# Nanobody mutations at a modelled interface with PncC

## The starting complex

The starting design is a 117-residue nanobody (VHH) modelled against the nicotinamide-nucleotide amidohydrolase PncC from Cloacibacillus. All structures here are computed, and every binding outcome is a prediction drawn from them rather than a measurement.

Target sequence: MTGKLDVLAAGVIKNFRDRGLSLSLAESCTGGMISAALTGIPGASDIFWGSAVTYINSAKENILGVSPSTLEKHGAVSEECAREMAEGSRRIYGADIAMSVTGIAGPGGGSDEKPVGTVWFGFSSEKGTEAFCCRFDGGRDDIRRRTTERVLSCLIEKCAAAEGRGGVLK

Starting nanobody: QVQLVESGGGLVQPGGSLRLSCAASRSLSDFKLMGWYRQAPGKERESVASHWSGHGTFYADSVKGRFTISRDNAKNTVYLQMNSLKPEDTAVYYCTTRLRGSLTLSWGQGTQVTVSS

Residues are numbered sequentially along each chain, without an antibody numbering scheme. The nanobody sits over the end of a target helix and the loop that follows it, from Arg17 to Ser22. Binder Leu33 in CDR1, Trp52 in CDR2, and Arg98 and Leu105 in CDR3 all meet target Gly20, while binder Lys32 and Arg98 form salt bridges with nearby target Asp96.

On one side, CDR2 gathers around target Trp49; on another, CDR3 reaches target Glu126 and Lys127. The framework meets the helix, with binder Tyr37 and Ser47 at target Arg17 and binder Glu44 paired with target Lys14, though also close to the like-charged Asp18.

Each variant is made from the best design so far, called the parent, and is compared with it.

## CDR2 and CDR3 from Trp49 to Glu126

With H55W+S102T, the modelled interface deteriorates sharply. In the parent, His55 in CDR2 rests against target Trp49, and Ser102 in CDR3 makes a backbone hydrogen bond to target Glu126. The variant cannot be placed reliably on the target. A larger ring may crowd Trp49, or the branched threonine may disturb the loop, but the two effects cannot be separated.

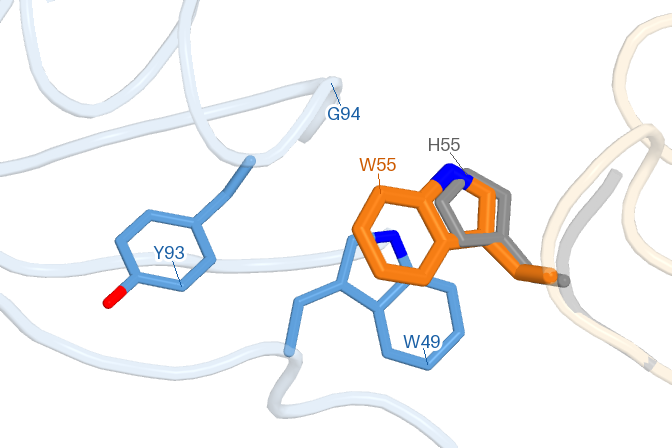
H55W near target Trp49, Tyr93 and Gly94, with the old side chain in gray, the new one in orange and target residues in blue. Dashes in these pictures mark polar contacts in a single prediction; the text goes by what most predictions agree on, which may be fewer bonds.

R98N+L105Q gives much lower predicted affinity. Both positions are in CDR3: Arg98 bridges to target Asp96, hydrogen-bonds to the Gly20 backbone and lies along Leu21, while Leu105 covers target Arg19 and Gly20. Asparagine lacks arginine's charge and reach, and glutamine puts a polar group in place of a hydrophobic one. Either could explain why no well-defined complex emerges.

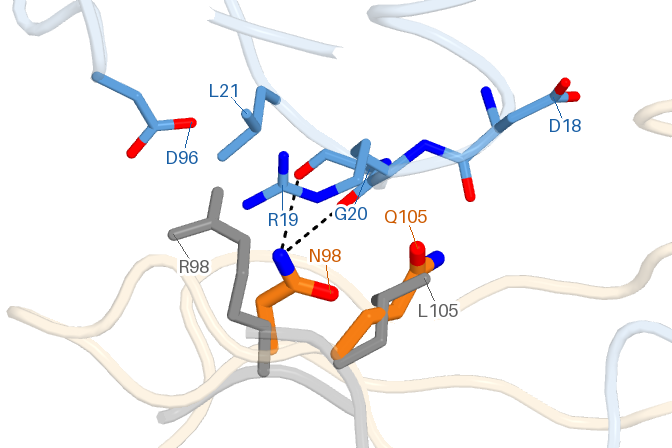
R98N+L105Q beside target Arg19, Gly20, Leu21 and Asp96.

G101R, also in CDR3, leaves predicted affinity about the same. Binder Gly101 only grazes target Glu126, whereas arginine forms a salt bridge with it, and binder Glu44 is no longer close to target Asp18. However, the backbone hydrogen bond from binder Ser102 to Glu126 disappears. The gains and the loss may cancel, and the parent is retained.

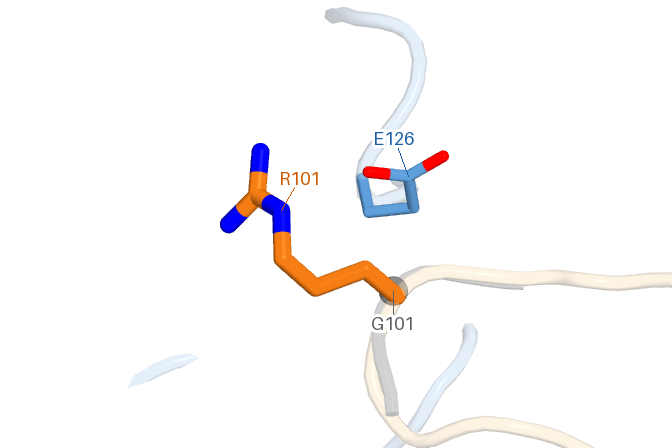
G101R and target Glu126.

Predicted affinity falls steeply with W52I. This CDR2 tryptophan spans target Gly20, Leu21, Ser22 and Trp49, and with isoleucine in its place the binding mode becomes uncertain. Hydrophobicity alone appears insufficient here, probably because a short, branched side chain cannot cover the same surface as a broad, flat ring.

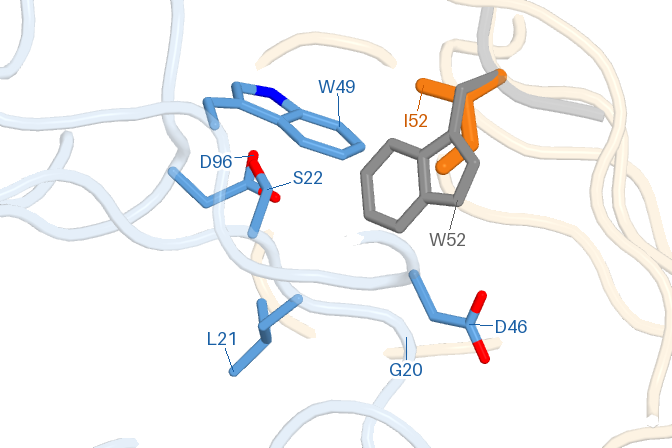
W52I laid onto the parent's pose, with target Gly20, Leu21, Ser22 and Trp49.

L103F also makes the modelled interface deteriorate severely. Leu103 in CDR3 fits against target Leu21, Glu126 and Lys127 and makes a backbone hydrogen bond to Glu126. Phenylalanine keeps the hydrophobic character, yet the variant has no dependable placement. The site may be too confined for a larger, rigid side chain.

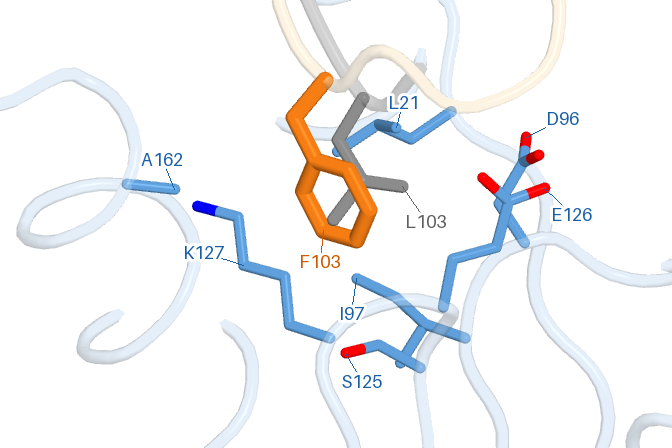
L103F among target Leu21, Glu126 and Lys127.

With R100Y, the modelled interface improves. Neither arginine nor tyrosine at this CDR3 position makes a persistent contact with the target, so direct contacts do not explain the gain. An effect on the loop's conformation is possible but not demonstrated. This variant becomes the parent.

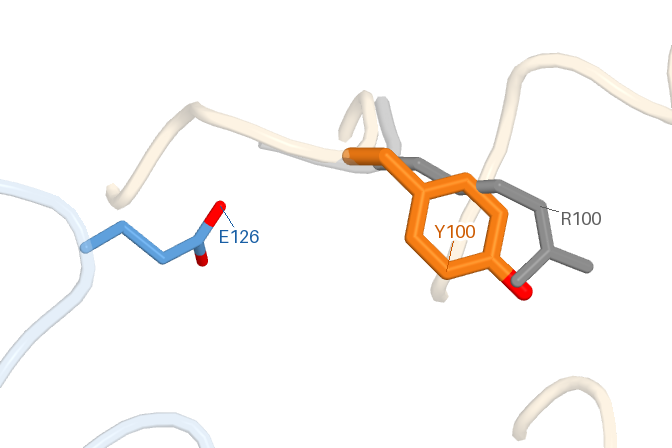
R100Y, shown with target Glu126.

## CDR1 and CDR2 around Gly20 and Trp49

L33Y+W52Y makes no appreciable difference to predicted affinity. In CDR1, Tyr33 meets target Gly20 as leucine does. Binder Tyr52 keeps the contacts with target Gly20, Leu21 and Trp49 but loses Ser22, and framework Tyr37 gains a hydrogen bond to the backbone of target Asp18. Set beside W52I, this suggests that an aromatic ring is what position 52 needs, although Tyr33 could be compensating for a small loss. Neither mutation is kept.

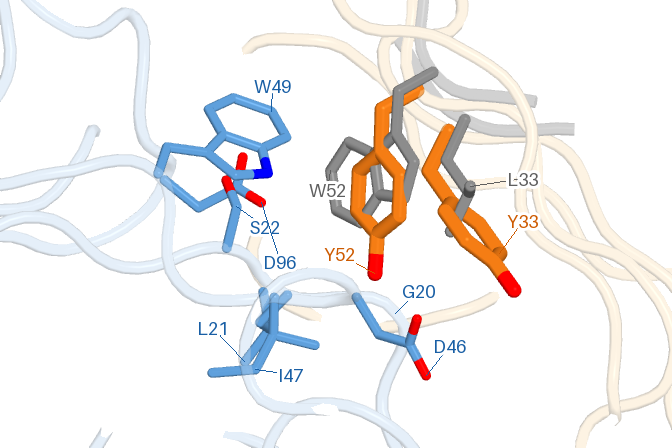
L33Y+W52Y with target Gly20, Leu21, Ser22 and Trp49.

Predicted affinity is higher with F58R. In the parent, this CDR2 phenylalanine lies against target Ser45 and Asp46. Arginine stays in contact with Asp46, also touches target Trp49, and hydrogen-bonds to the Ser45 backbone. A long side chain tipped with hydrogen-bond donors seems to suit this partly polar patch better than a plain ring. Its positive charge may also complement Asp46, although no salt bridge is seen. Arg58 joins Tyr100 in the parent.

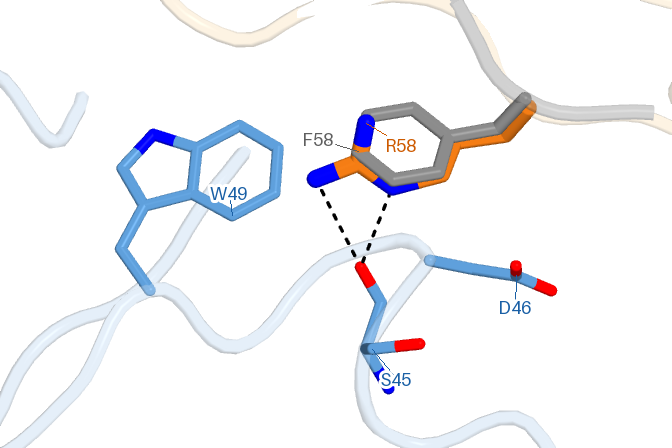
F58R next to target Ser45, Asp46 and Trp49.

## CDR3 and the contacts around Asp96

G101E+L105R lowers predicted affinity greatly. In the current parent, Gly101 makes a backbone hydrogen bond to target Glu126; glutamate loses it, perhaps through repulsion between like charges. Binder Arg105 exchanges leucine's contact with target Arg19 for a hydrogen bond to the Gly20 backbone and a salt bridge with Asp96.

The nanobody also shifts on the target. Binder Lys32 loses its bonds to target Gly94 and Asp96 and moves against Trp49, binder Leu33 leaves target Gly20, and binder Tyr37 picks up target Arg19. The new salt bridge thus comes with the loss of an established one, though the decline cannot be assigned to either mutation alone.

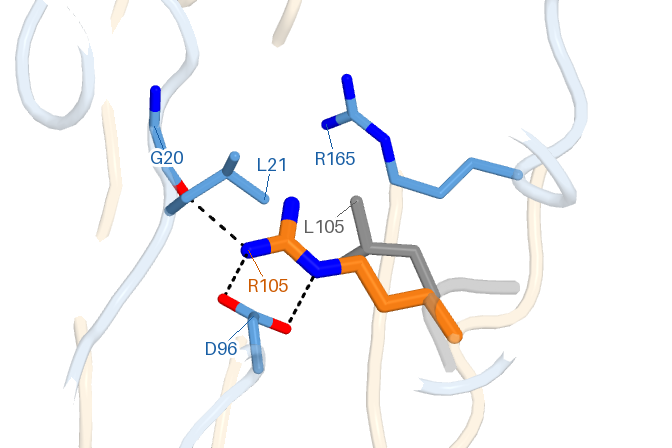
L105R with target Gly20, Leu21 and Asp96, with the parent laid onto the variant's pose.

For G101S, predicted affinity is essentially unchanged. Binder Ser101 only brushes target Glu126 and lacks glycine's backbone hydrogen bond. As with G101R, the position accepts a side chain without benefiting, which suggests that this bond contributes little. Glycine stays.

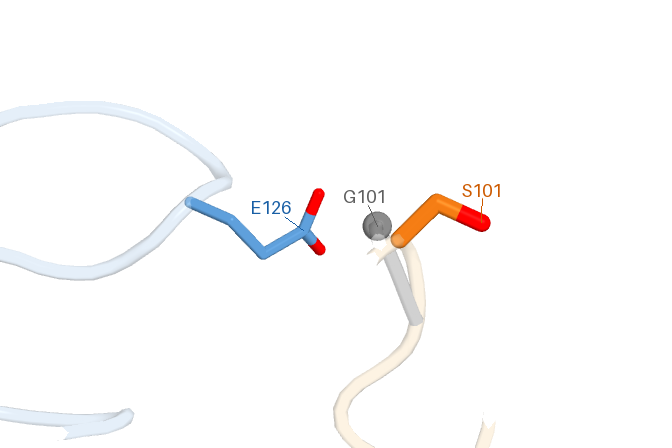
G101S beside target Glu126.

The modelled interface deteriorates heavily with R58F+R98L, and no credible binding mode remains. Reverting binder position 58 removes the group that bonds to the target Ser45 backbone, while Leu98 can supply neither the salt bridge to target Asp96 nor a side-chain hydrogen bond to Gly20. Earlier designs form a complex with Phe58, so the loss of Arg98 is the likelier main cause, although it is not tested alone.

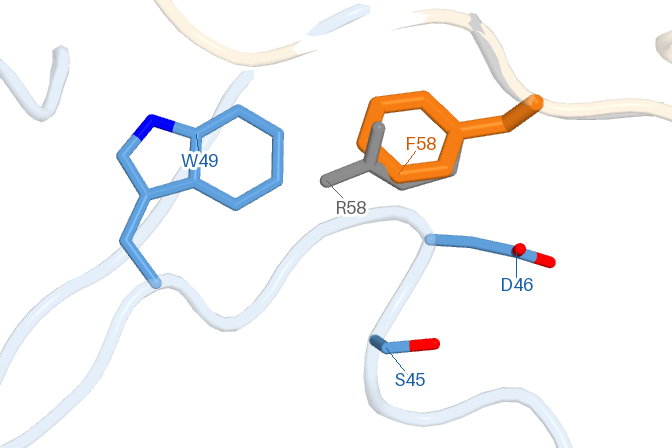
R58F laid onto the parent's pose, near target Ser45, Asp46 and Trp49.

T104S has no clear effect on the modelled interface. This CDR3 threonine makes only glancing contact with target Gly164, near the target's C-terminus, and serine does the same with Gly166. The missing methyl group apparently matters little at so peripheral a position, and the mutation is not adopted.

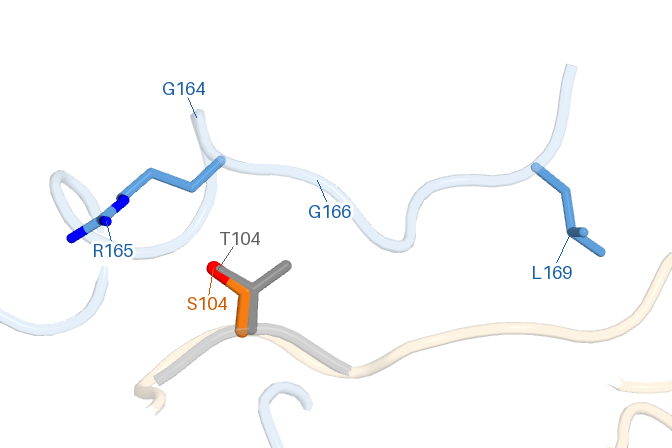
T104S near target Gly164, Arg165 and Gly166.

Predicted affinity is lower with K32V. In CDR1, Lys32 lies against target Asp96, forms a salt bridge with it and hydrogen-bonds to the backbone of target Gly94. The short, uncharged valine keeps none of these contacts, and a hydrogen bond from binder His55 to target Trp49 is lost as well. The lysine's reach and charge therefore appear useful, though the penalty is smaller than that of W52I or L103F. Lys32 is retained.

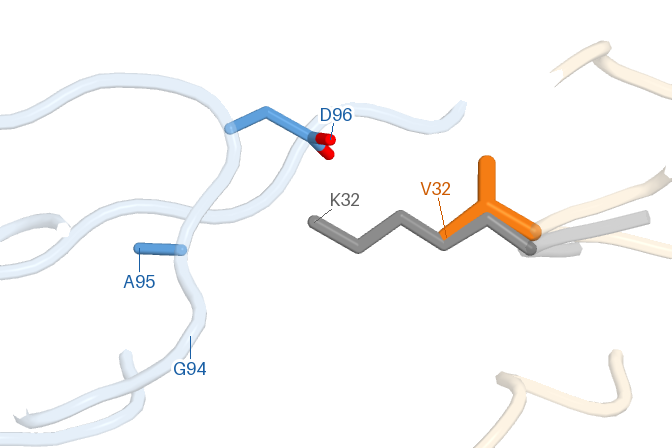
K32V beside target Gly94, Ala95 and Asp96.

## Side chains around Arg19, Gly20 and Leu21

W52D+L103R leads to far lower predicted affinity. In the parent, Trp52 covers target Gly20 to Ser22 and Trp49, and Leu103 touches target Leu21 and Lys127. Both become charged, and the complex is no longer well defined. Aspartate offers little packing surface, and arginine may be unwelcome beside Lys127. Since each position is sensitive to a single mutation, both may contribute.

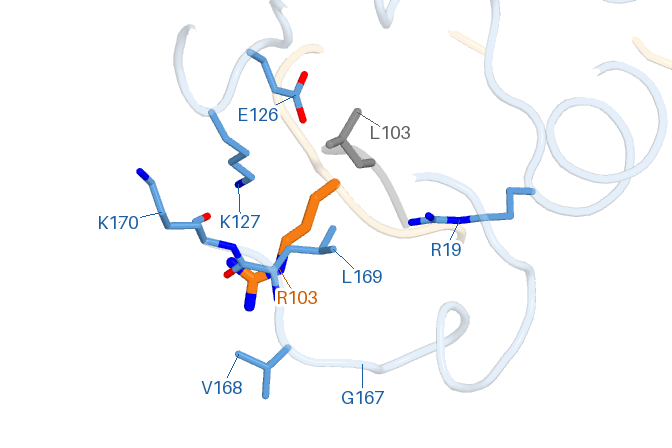
L103R laid onto the parent's pose, with target Arg19, Glu126 and Lys127.

L33R+L99G improves the modelled interface. Arg33 in CDR1 contacts target Gly20 just as leucine does, and CDR3 position 99 has no lasting target contact as either leucine or glycine. The contacts therefore offer no explanation. Glycine might let the loop settle more favorably, but neither mutation can be credited separately. Both pass into the parent.

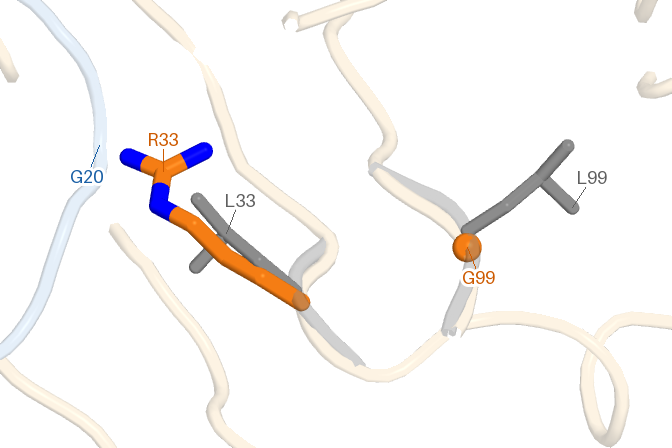
L33R+L99G, shown with target Gly20.

With L105V, predicted affinity drops sharply. Binder Leu105 lies across target Arg19 and Gly20, whereas valine scarcely reaches Arg19 and loses Gly20. Both side chains are hydrophobic, so the likely problem is that valine is too short to cover this stretch of the target.

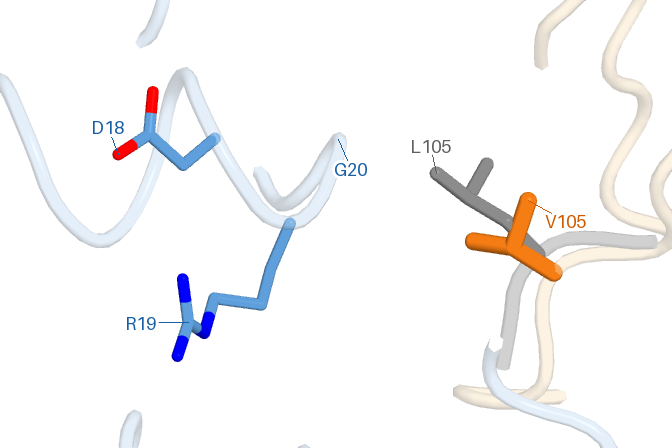
L105V against target Asp18, Arg19 and Gly20.

Under G101S+L105Y, the modelled interface deteriorates markedly. Binder Ser101 again gives up the backbone hydrogen bond to target Glu126. Binder Tyr105 touches target Gly20 and hydrogen-bonds to its backbone but loses Arg19, while binder Leu103 gains contacts with target Asp96 and Glu126. Because G101S alone is neutral in an earlier parent, tyrosine is the more probable cause. Its new hydrogen bond does not seem to make up for the altered fit.

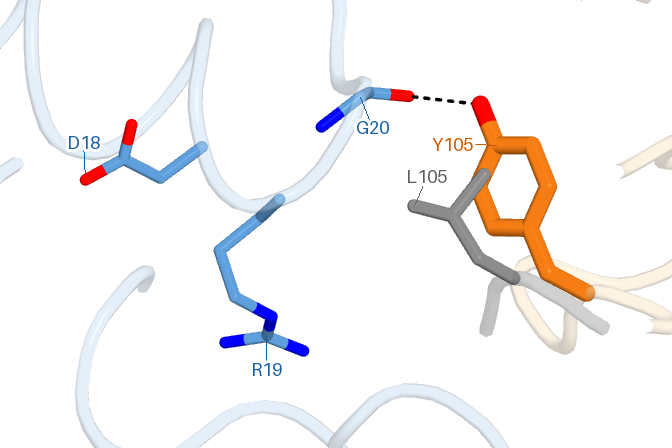
L105Y with target Asp18, Arg19 and Gly20.

L105M holds predicted affinity at about the parent's level. Methionine preserves the contacts with target Arg19 and Gly20, although binder Gly101 loses its backbone hydrogen bond to target Glu126. A flexible, nonpolar side chain of roughly leucine's size appears able to cover the same surface. With no gain, Leu105 remains.

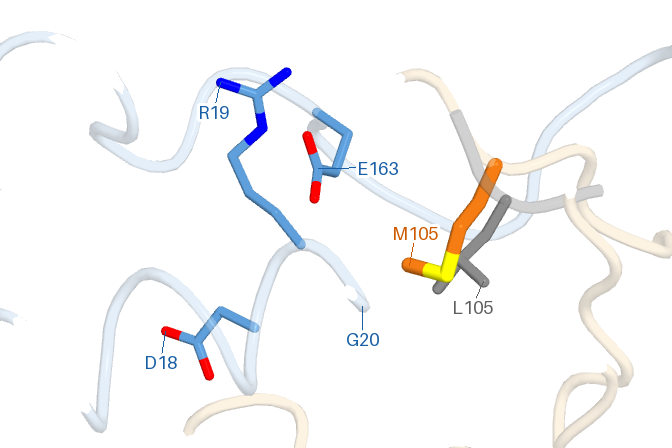
L105M alongside target Asp18, Arg19 and Gly20.

## The interface as a whole

The best design carries L33R+F58R+L99G+R100Y. Its predicted affinity is much higher than that of the starting nanobody, and its interface is modelled with confidence. Of these mutations, only F58R has a benefit that can be traced to new contacts of its own.

Final nanobody: QVQLVESGGGLVQPGGSLRLSCAASRSLSDFKRMGWYRQAPGKERESVASHWSGHGTRYADSVKGRFTISRDNAKNTVYLQMNSLKPEDTAVYYCTTRGYGSLTLSWGQGTQVTVSS

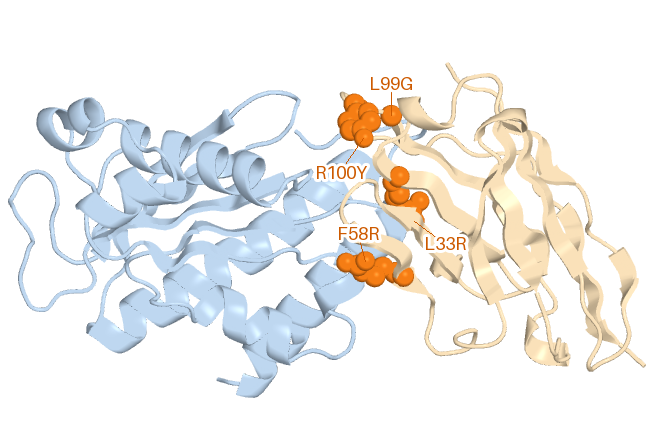
The whole final complex, with the target in pale blue, the binder in pale orange and the side chains that differ from the start as orange spheres.

The predictions favor a binder that covers the target's Arg19 to Ser22 stretch with closely fitted side chains. That means an aromatic ring at binder position 52 (tryptophan, or tyrosine as seen alongside Tyr33), leucine at 103 against target Leu21, and leucine or methionine at 105 across target Arg19 and Gly20. Around this core, they favor long, positively charged residues: Lys32 and, on the evidence of paired mutations, Arg98 at target Asp96, and Arg58 at the Ser45 backbone. Tyr100 and the combination of Arg33 with Gly99 are also favored, for reasons the contacts leave open.

Binder positions 101 and 104 tolerate some change without predicted gain. The changes to avoid are small aliphatic or charged residues at 52, bulkier ones at 103, and short, polar or aromatic ones at 105, along with removing the positive charges that face Asp96. In these models, a new hydrogen bond or salt bridge is a poor trade when it costs an established contact.